Interface changes in a minibinder against Stage 0 sporulation protein A homolog

The target was Stage 0 sporulation protein A homolog.

Target sequence: MFKIMIVEDDPKIKEIILENIKKWGFDGLCIYDFNEVLNVFVRYEPHLILMDINLPHFDGFYWCTKIREISKVPILFISSRNTNMDIIMAINIGGDDFIQKPFSLDVLIAKINALLRRTYSYTNIEPAVIEYNDVILNLKNSTLIYNKKTIELSKNEFKILNILMNNSGSVVSRNTIMRKLWEDENFIDDNTLTVNINRLRKKLSAIGLDNFIKTKKGQGYIII

Starting binder sequence: SEEYLKELLRQFEEYYQKYKGTEFLDVILERLTQPEFIYVYYELYKKTGDEKLLKQAKKIEAQ

In silico complex, binder last:
Amino acid sequence: MFKIMIVEDDPKIKEIILENIKKWGFDGLCIYDFNEVLNVFVRYEPHLILMDINLPHFDGFYWCTKIREISKVPILFISSRNTNMDIIMAINIGGDDFIQKPFSLDVLIAKINALLRRTYSYTNIEPAVIEYNDVILNLKNSTLIYNKKTIELSKNEFKILNILMNNSGSVVSRNTIMRKLWEDENFIDDNTLTVNINRLRKKLSAIGLDNFIKTKKGQGYIII
Amino acid sequence: SEEYLKELLRQFEEYYQKYKGTEFLDVILERLTQPEFIYVYYELYKKTGDEKLLKQAKKIEAQ
């Protein structure tokens, strides 16, 4: 079970985050004494830190640098604003990602899972969602979320999109897609794959994702 | 663009004023090494006289 340390001084935001991460199967610990962030980190040994930038005494950037003296633990910053300088500070001081308030709880969970998977890829923990460019695929119920719009996917549409999103930035050949579907006892032929890609594209376009899946002629499909 | 750099300077100045006189400023200056910070550090040096900014700008230019 992954352990999430929550460094947030707003009691309403703190409670909402804690309830949500526990709902998704994480353990969670909130900081109560903002002078003890590093001490609690050492004792709790979290797998990820949610770090608000605006904190009592020392800010989240300060605590990030202190943690970085002793750890590579993923740090996801939470910020009231999203200027270019805020983002530059967050990443260059040692943060791993950034989310702006107000945030979708689904986007928060997706970013946590992305950081945990990137950092602990050798663990046998399956993600509940896949996120890429704010597009969220819910693996538990086969739905896609973008801009607060939700669409349901057929069995084949879901499996195809899951394959492509797990390989974002890389071309996936038609034969690779068909083989992976076959391994899941979901055989489709070449024409059926084309039909499902076109149906998936229409669904994506309907929620504002034009050209999310690109054809690389003679090679296959890519999400970029 | 010139507009981007001027806005970046304005935003960084906020962080500079917040952290000047602390060890944390030294960490920030060591970490913010992208080429656009050459402009930011020179301009802020002109305004403040803080030699740490000038030294960091020259260090980035030498890369």
């Amino acid at each position: 079970m992954f352990k999430i340390m929550i460094v947030e001084d707003d009691p309403k935001i703190k409670e909402i985050i804690l309830e949500n991460i526990k709902k998704w199967g994480f353990d969670g610990l909130c900081i109560y004494d903002f002078n003890e962030v590093l001490n609690v980190f050492v004792r709790y040994e979290p797998h990820l830190i949610l770090m608000d930038i605006n904190l009592p005494h020392f800010d989240g950037f300060y605590w990030c640098t202190k943690i970085r003296e002793i750890s590579k633990v993923p740090i996801l910053f939470i910020s009231s604003r999203n200027t270019n300088m805020d983002i530059i500070m967050a990443i260059n001081i040692g943060g791993d990602d950034f989310i702006q308030k107000p945030f979708s709880l689904d986007v928060l969970i997706a970013k946590i899972n992305a950081l945990l998977r990137r950092t602990y890829s050798y663990t046998n923990i399956e993600p509940a969602v896949i996120e890429y460019n704010d597009v969220i695929l819910n693996l538990k119920n086969s739905t896609l979320i973008y801009n607060k719009k939700t669409i349901e996917l057929s069995k084949n549409e879901f499996k195809i999109l899951n394959i492509l999103m797990n390989n974002s930035g890389s071309v996936v050949s038609r034969n690779t897609i068909m083989r992976k579907l076959w391994e899941d006892e979901n055989f489709i032929d070449d024409n059926t794959l084309t039909v499902n890609i076109n149906r998936l594209r229409k669904k994506l376009s309907a929620i504002g994702l034009d050209n999310f899946i690109k054809t690389k002629k003679g090679q296959g499909y890519i999400i970029i | 663009s010139e507009e981007y750099l001027k806005e970046l300077l304005r935003q960084f100045e906020e962080y500079y004023q917040k952290y000047k006189g602390t060890e944390f400023l030294d960490v920030i200056l060591e970490r913010l090494t992208q080429p656009e910070f050459i402009y930011v550090y020179y301009e802020l040096y002109k305004k403040t006289g803080d030699e740490k900014l000038l030294k960091q700008a020259k260090k980035i230019e030498a890369q």

All structures and binding outcomes described here were computed predictions, not measurements.

1. Changing the binder's glutamate 14 to glutamine, isoleucine 28 to serine, leucine 32 to glutamine and glutamine 34 to threonine was expected to weaken binding greatly. In the starting design, Glu14 in helix 1 formed a salt bridge with target Arg81, and Ile28 in helix 2 lay against target Met89. In the following loop, Leu32 contacted target Met85 and Asn92, and Gln34 hydrogen-bonded to that asparagine. The variant could not be placed reliably, but removing a charge and two nonpolar side chains may have undermined these interactions. The starting design remained the running best.

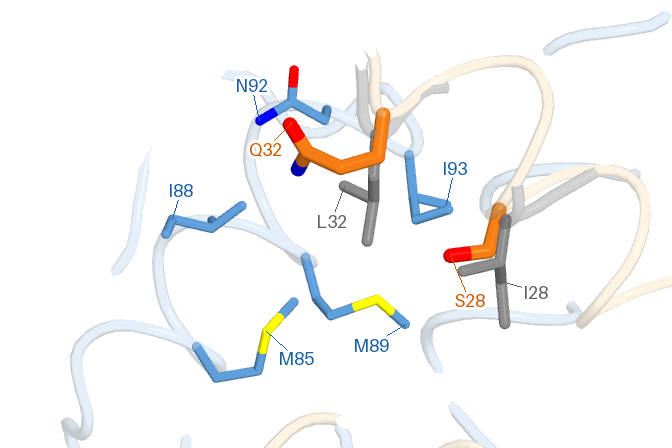
Leucine 32 to glutamine and isoleucine 28 to serine, overlaid on the earlier pose, with old side chains gray, new ones orange and target residues, including Met85, Met89 and Asn92, blue. Only one of the repeated predictions is pictured each time, with dashes for its possible hydrogen bonds; a bond that most other predictions lack is treated as absent in the text.

2. The design with tyrosine 4 changed to leucine, phenylalanine 12 to tyrosine, glutamate 14 to histidine and phenylalanine 37 to methionine was predicted to engage the target less strongly than the running best did. Binder Tyr4 had rested on target Asn84. Phe12 in helix 1 and Phe37 in helix 3 had both met target Met85, with Phe37 also reaching target Ile88. No dependable binding geometry emerged, and the loss could not be assigned to any one change.

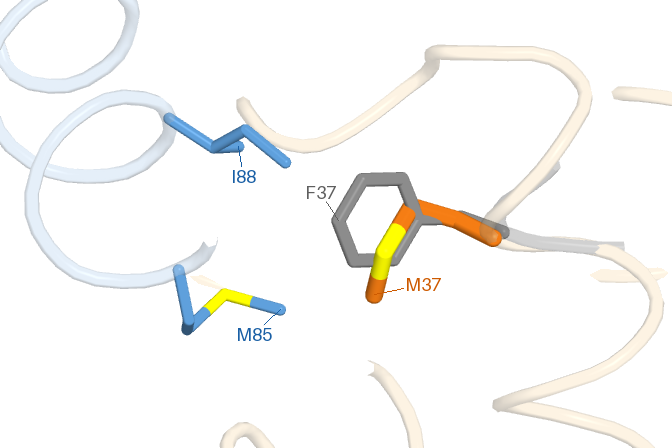
Phenylalanine 37 to methionine, beside target Met85 and Ile88.

3. With isoleucine 28 changed to valine, the modelled interaction benefited greatly. Valine, also branched and nonpolar but one carbon smaller, kept the helix 2 contact with target Met89. Elsewhere, binder Lys18 gained close packing against its salt-bridge partner, target Asp59. The smaller side chain may have let the helices settle more favorably on the target, although the contacts alone hardly explained so large a gain. This design became the running best.

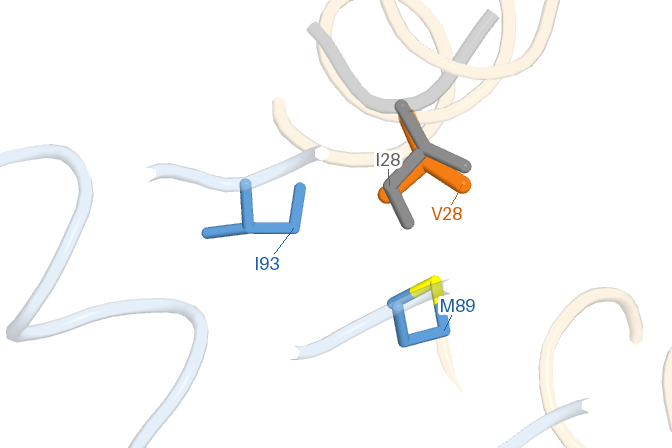
Isoleucine 28 to valine, beside target Met89 and Ile93.

4. Changing tyrosine 4 to leucine, glutamine 11 to serine, phenylalanine 12 to glutamine and phenylalanine 24 to tyrosine produced much looser predicted binding than the running best. Binder Gln11 had contacted target Thr83 and Met85 and hydrogen-bonded to the latter's backbone, while Phe24 in helix 2 had covered target Phe61, Tyr62 and Thr65. The variant's placement was uncertain. Serine may have been too short for the backbone bond, and glutamine at position 12 too polar for a methionine partner.

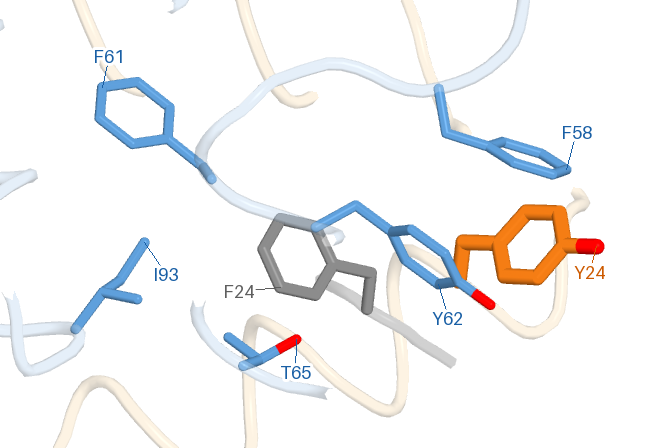
Phenylalanine 24 to tyrosine, near target Phe61, Tyr62 and Thr65.

5. Changing arginine 31 to asparagine was expected to weaken binding. From binder helix 2, Arg31 had both leaned on target Ile93 and hydrogen-bonded to its backbone. Asn31 kept the packing but lost the bond, probably because its shorter side chain could not span the distance. The running best kept its arginine.

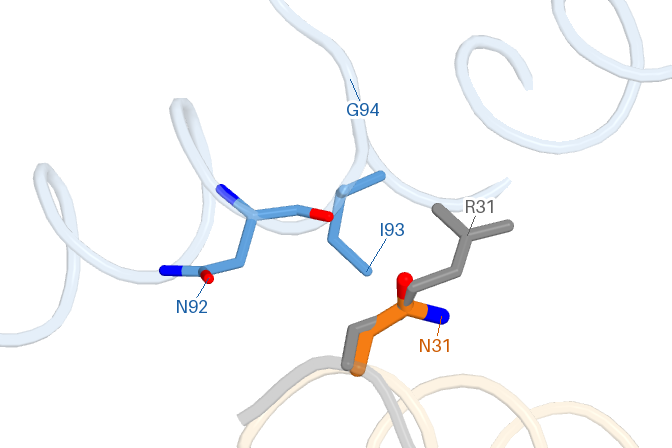
Arginine 31 to asparagine, near target Asn92, Ile93 and Gly94.

6. The design with phenylalanine 12 changed to glycine, glutamate 14 to lysine, arginine 31 to glutamine and phenylalanine 37 to aspartate was predicted to engage the target far less strongly than the running best did. Its new contacts could not be established. The changes removed two aromatic rings from around target Met85 and reversed the charge facing target Arg81, either of which could have been costly. Glycine may also have destabilized helix 1.

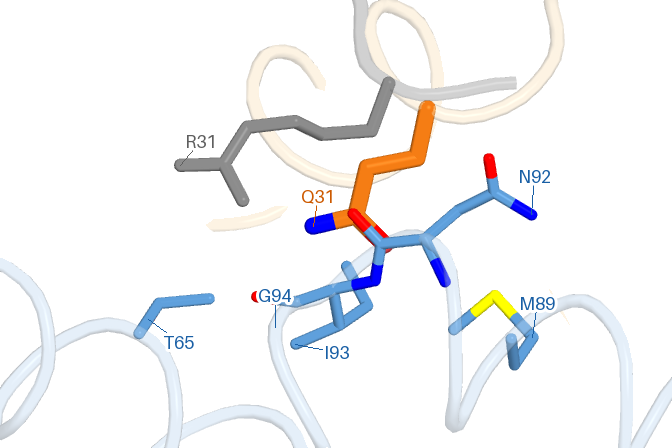
Arginine 31 to glutamine, overlaid on the earlier pose near target Met89, Asn92 and Ile93.

7. With phenylalanine 24 changed to methionine, arginine 31 to lysine and tyrosine 41 to phenylalanine, the computed interaction benefited. Binder Met24 covered the same target residues as the ring it replaced, Phe61, Tyr62 and Thr65, suggesting that a flexible nonpolar chain also suited this patch. Lys31 stayed against target Ile93, and a backbone hydrogen bond to target Asn92 replaced the bond to Ile93. Position 41 in helix 3 had no persistent target contact before or after, and binder Leu32 lost a contact with target Met89. None of the changes was tested alone, and all three entered the running best.

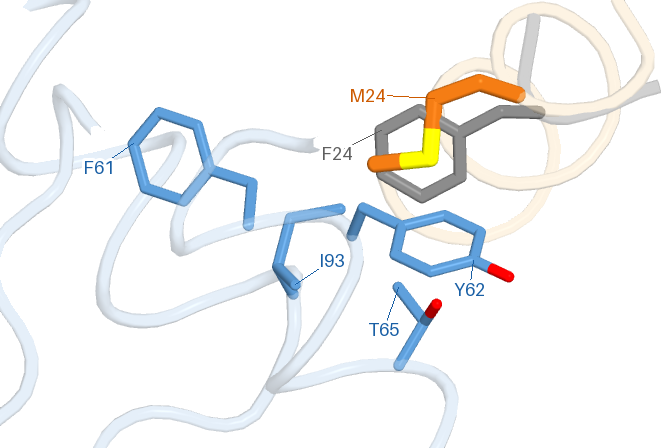
Phenylalanine 24 to methionine, near target Phe61, Tyr62, Thr65 and Ile93.

8. Changing arginine 10 to glutamate, threonine 33 to proline, tyrosine 42 to lysine and lysine 58 to arginine produced tighter predicted binding than the running best. None of the four original residues had consistently touched the target. Of the replacements, only Pro33 in the loop grazed target Asn92, while neighboring binder Leu32 lost its contact with that residue. Proline may have stiffened the loop in a useful shape, but the contacts did not account for the gain. All four changes were carried forward.

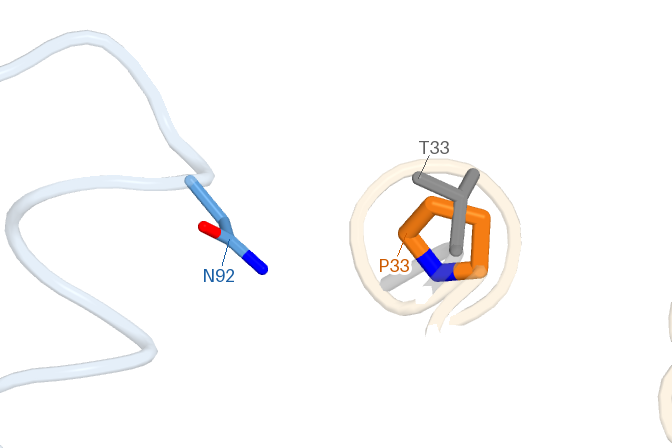
Threonine 33 to proline, beside target Asn92.

9. Changing leucine 8 to isoleucine, tyrosine 15 to glutamine and phenylalanine 37 to glutamate was expected to weaken binding sharply. In binder helix 1, Leu8 had contacted target Met85, and Tyr15 had fitted against target Phe61, Met85 and Met89 while hydrogen-bonding to Asp86. No trustworthy pose was obtained. Plausible causes were the loss of the tyrosine ring and the arrival of a negative charge where Phe37 had met the target's nonpolar Met85 and Ile88.

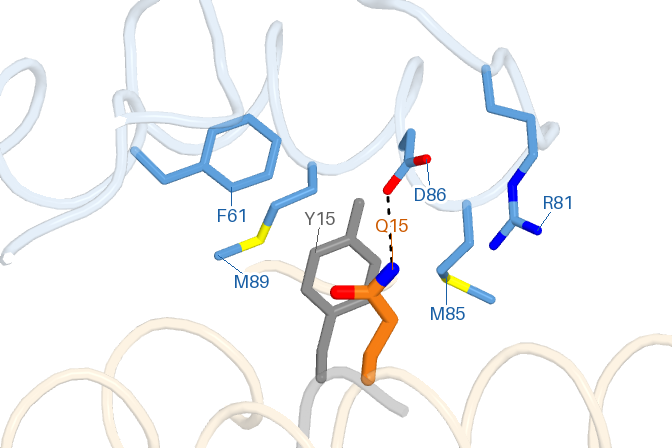
Tyrosine 15 to glutamine, near target Phe61, Met85, Asp86 and Met89.

10. The design with glutamate 7 changed to glycine, tyrosine 15 to valine, glutamine 34 to leucine and phenylalanine 37 to leucine was predicted to engage the target much less strongly than the running best did. Val15 retained only target Met89 among the tyrosine's partners. Leu34, lacking an amide, lost the hydrogen bond to target Asn92, Leu37 merely brushed target Met85, and Gly7 gave up a faint contact with target Asn84. Binder Lys31 also lost its hold on target Asn92, while binder Leu32 shifted there from target Met85. New packing between binder Leu8 and target Ile88 evidently did not offset these losses.

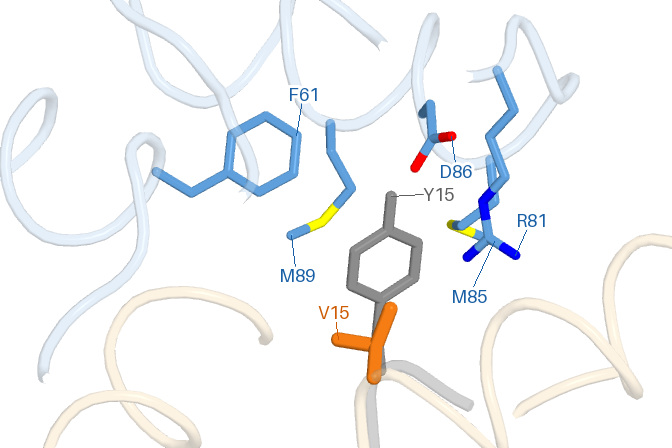
Tyrosine 15 to valine, near target Phe61, Met85, Asp86 and Met89.

11. With leucine 8 changed to valine, glutamine 11 to asparagine and phenylalanine 12 to methionine, the modelled interaction suffered. All three helix 1 positions faced target Met85, which Met12 still contacted but the shorter Val8 scarcely reached. Asn11 kept the glutamine's packing partners but hydrogen-bonded to target Thr83 instead of the Met85 backbone. Binder Glu7 gained a hydrogen bond to target Asn84, and binder Leu32 replaced Lys31 in packing against target Asn92. A looser fit around the target methionine may have outweighed the new bonds.

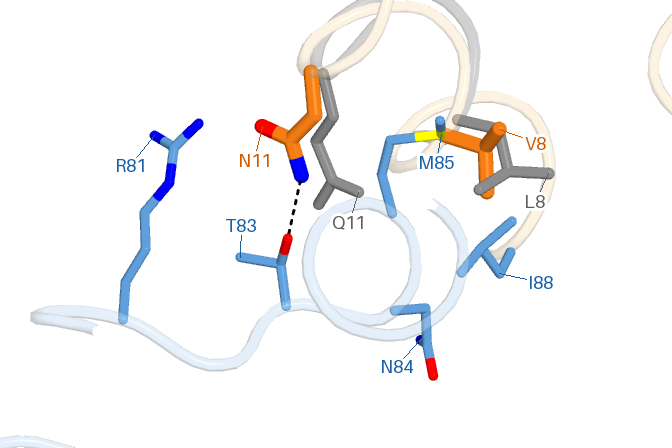
Glutamine 11 to asparagine and leucine 8 to valine, near target Thr83, Asn84 and Met85.

12. Changing tyrosine 15 to leucine produced looser predicted binding than the running best. Leu15 preserved the contacts with target Met85 and Met89 but lost those with target Phe61 and Asp86, including the hydrogen bond. Binder Leu32 picked up a contact with target Met89. This isolated change suggested that nonpolar bulk supplied only part of the tyrosine's contribution, with the rest coming from its ring, its hydroxyl or both.

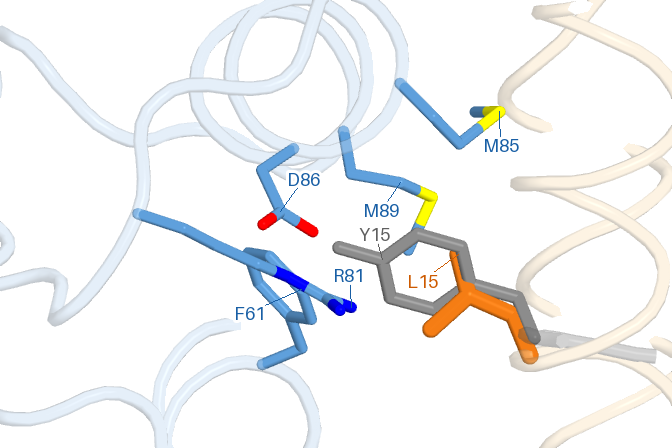
Tyrosine 15 to leucine, near target Phe61, Met85, Asp86 and Met89.

13. Changing phenylalanine 12 to leucine was expected to weaken binding greatly. Leu12 still lay against target Met85, so the contacts did not explain the drop. The broad, flat ring may have fitted the methionine more closely, or supported helix 1 within the binder, in a way that a smaller branched side chain could not.

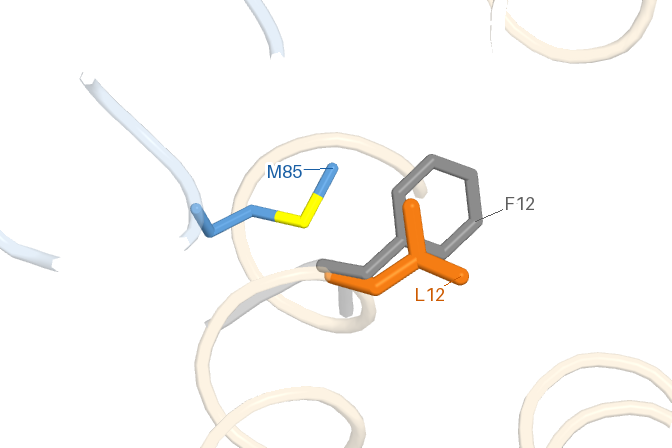
Phenylalanine 12 to leucine, beside target Met85.

14. The design with leucine 8 changed to lysine, tyrosine 15 to asparagine, lysine 18 to arginine and leucine 32 to methionine was predicted to engage the target far less strongly than the running best did. Its position on the target was unresolved. In principle, Arg18 could have kept the salt bridge to target Asp59, and Met32 the nonpolar contact with target Met85. The likelier liabilities were Lys8, which introduced a charge at a site facing that methionine, and Asn15, which was small and polar where a ring had packed.

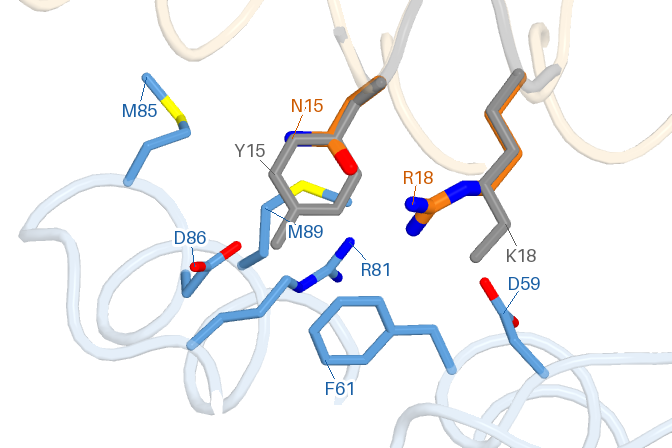
Tyrosine 15 to asparagine and lysine 18 to arginine, near target Asp59, Phe61, Met85 and Asp86.

15. With leucine 9 changed to alanine, proline 35 to lysine and aspartate 50 to asparagine, the computed interaction was essentially unaffected. These positions, in helix 1, helix 3 and a later loop, made no lasting target contact in either design, which probably explained their tolerance. Packing against target Asn92 passed from binder Lys31 to Leu32. The changes were not carried forward.

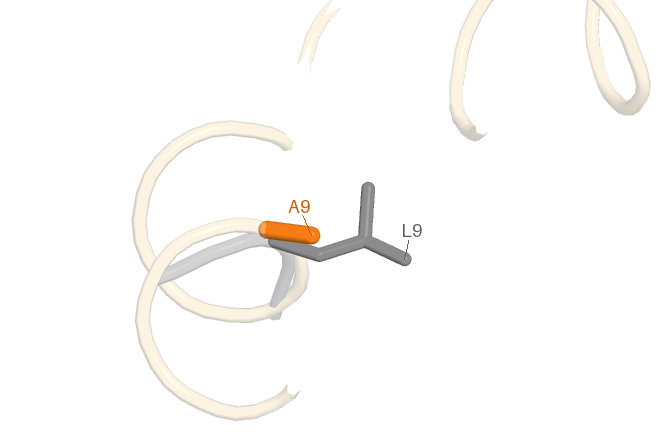
Leucine 9 to alanine, with no target residue near enough to be shown.

16. Changing phenylalanine 12 to leucine, leucine 32 to tyrosine, phenylalanine 37 to methionine and glutamine 56 to arginine produced much looser predicted binding than the running best. The first three positions had all contacted target Met85, whereas Gln56 in helix 4 had no regular target partner. The variant had no well-defined bound arrangement. Leu12 had been highly unfavorable alone in design 13 and may have been sufficient here, leaving the effects of the other changes unknown.

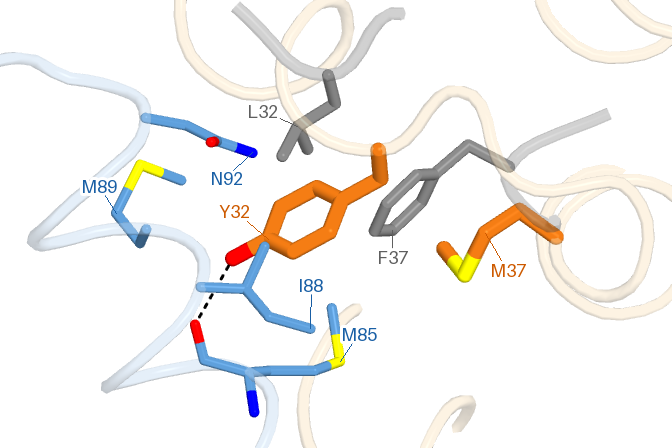
Leucine 32 to tyrosine and phenylalanine 37 to methionine, near target Met85, Ile88, Met89 and Asn92.

17. Changing phenylalanine 12 to isoleucine, glutamate 14 to isoleucine, tyrosine 15 to tryptophan and phenylalanine 37 to isoleucine was expected to weaken binding severely. Ile12 only skimmed target Met85, Ile37 had no stable target contact, and Ile14 lost the salt bridge to target Arg81. Trp15 lay against target Met85, Asp86 and Met89 but lacked the tyrosine's hydrogen bond and its contact with target Phe61. Binder Tyr4 lost target Asn84, and Gln11 lost target Thr83 and its bond to the Met85 backbone. Meanwhile, binder Val27 gained contact with target Ile93, as did Lys31 and Leu32 with target Met89, suggesting that the binder had tilted toward helix 2.

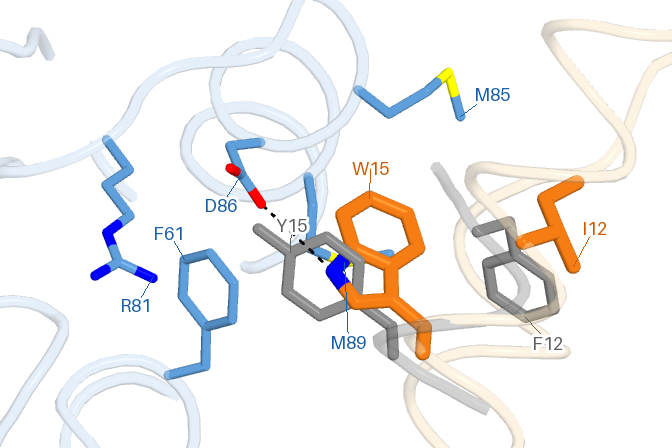
Tyrosine 15 to tryptophan and phenylalanine 12 to isoleucine, near target Phe61, Met85, Asp86 and Met89.

Design 8 was the best overall, with a confidently modelled interface and far stronger predicted binding than the start. It combined Val28 from design 3 and Met24, Lys31 and Phe41 from design 7 with its own Glu10, Pro33, Lys42 and Arg58.

Final binder sequence: SEEYLKELLEQFEEYYQKYKGTEMLDVVLEKLPQPEFIYVFKELYKKTGDEKLLKQARKIEAQ

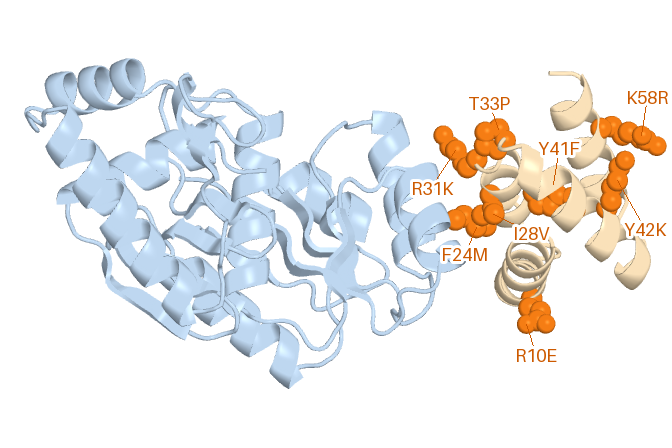
The final complex, with the target pale blue, the binder pale orange and side chains that differ from the start shown as orange spheres.

The predictions favored a nonpolar enclosure for target Met85, formed by binder Leu8, Phe12, Tyr15, Leu32 and Phe37. Single changes gave the clearest preferences: phenylalanine over leucine at position 12, valine over isoleucine at position 28 against target Met89, and tyrosine over leucine at position 15, where it also reached target Phe61 and Asp86. Methionine at position 24 was compatible with the target's Phe61, Tyr62 and Thr65 patch, and a long basic side chain at position 31 with target Asn92 and Ile93.

Around this center, the favored designs kept opposite charges paired, binder Glu14 with target Arg81 and binder Lys18 with target Asp59. They also kept hydrogen bonds from binder Gln11, Tyr19 and Gln34 to the target's Met85 backbone, Asp59 and Asn92, respectively. The predictions argued against giving up Phe12 or Tyr15 and against shortening position 31 to asparagine. On the weaker evidence of combined changes, they also disfavored smaller, polar or charged replacements for the nonpolar residues surrounding target Met85.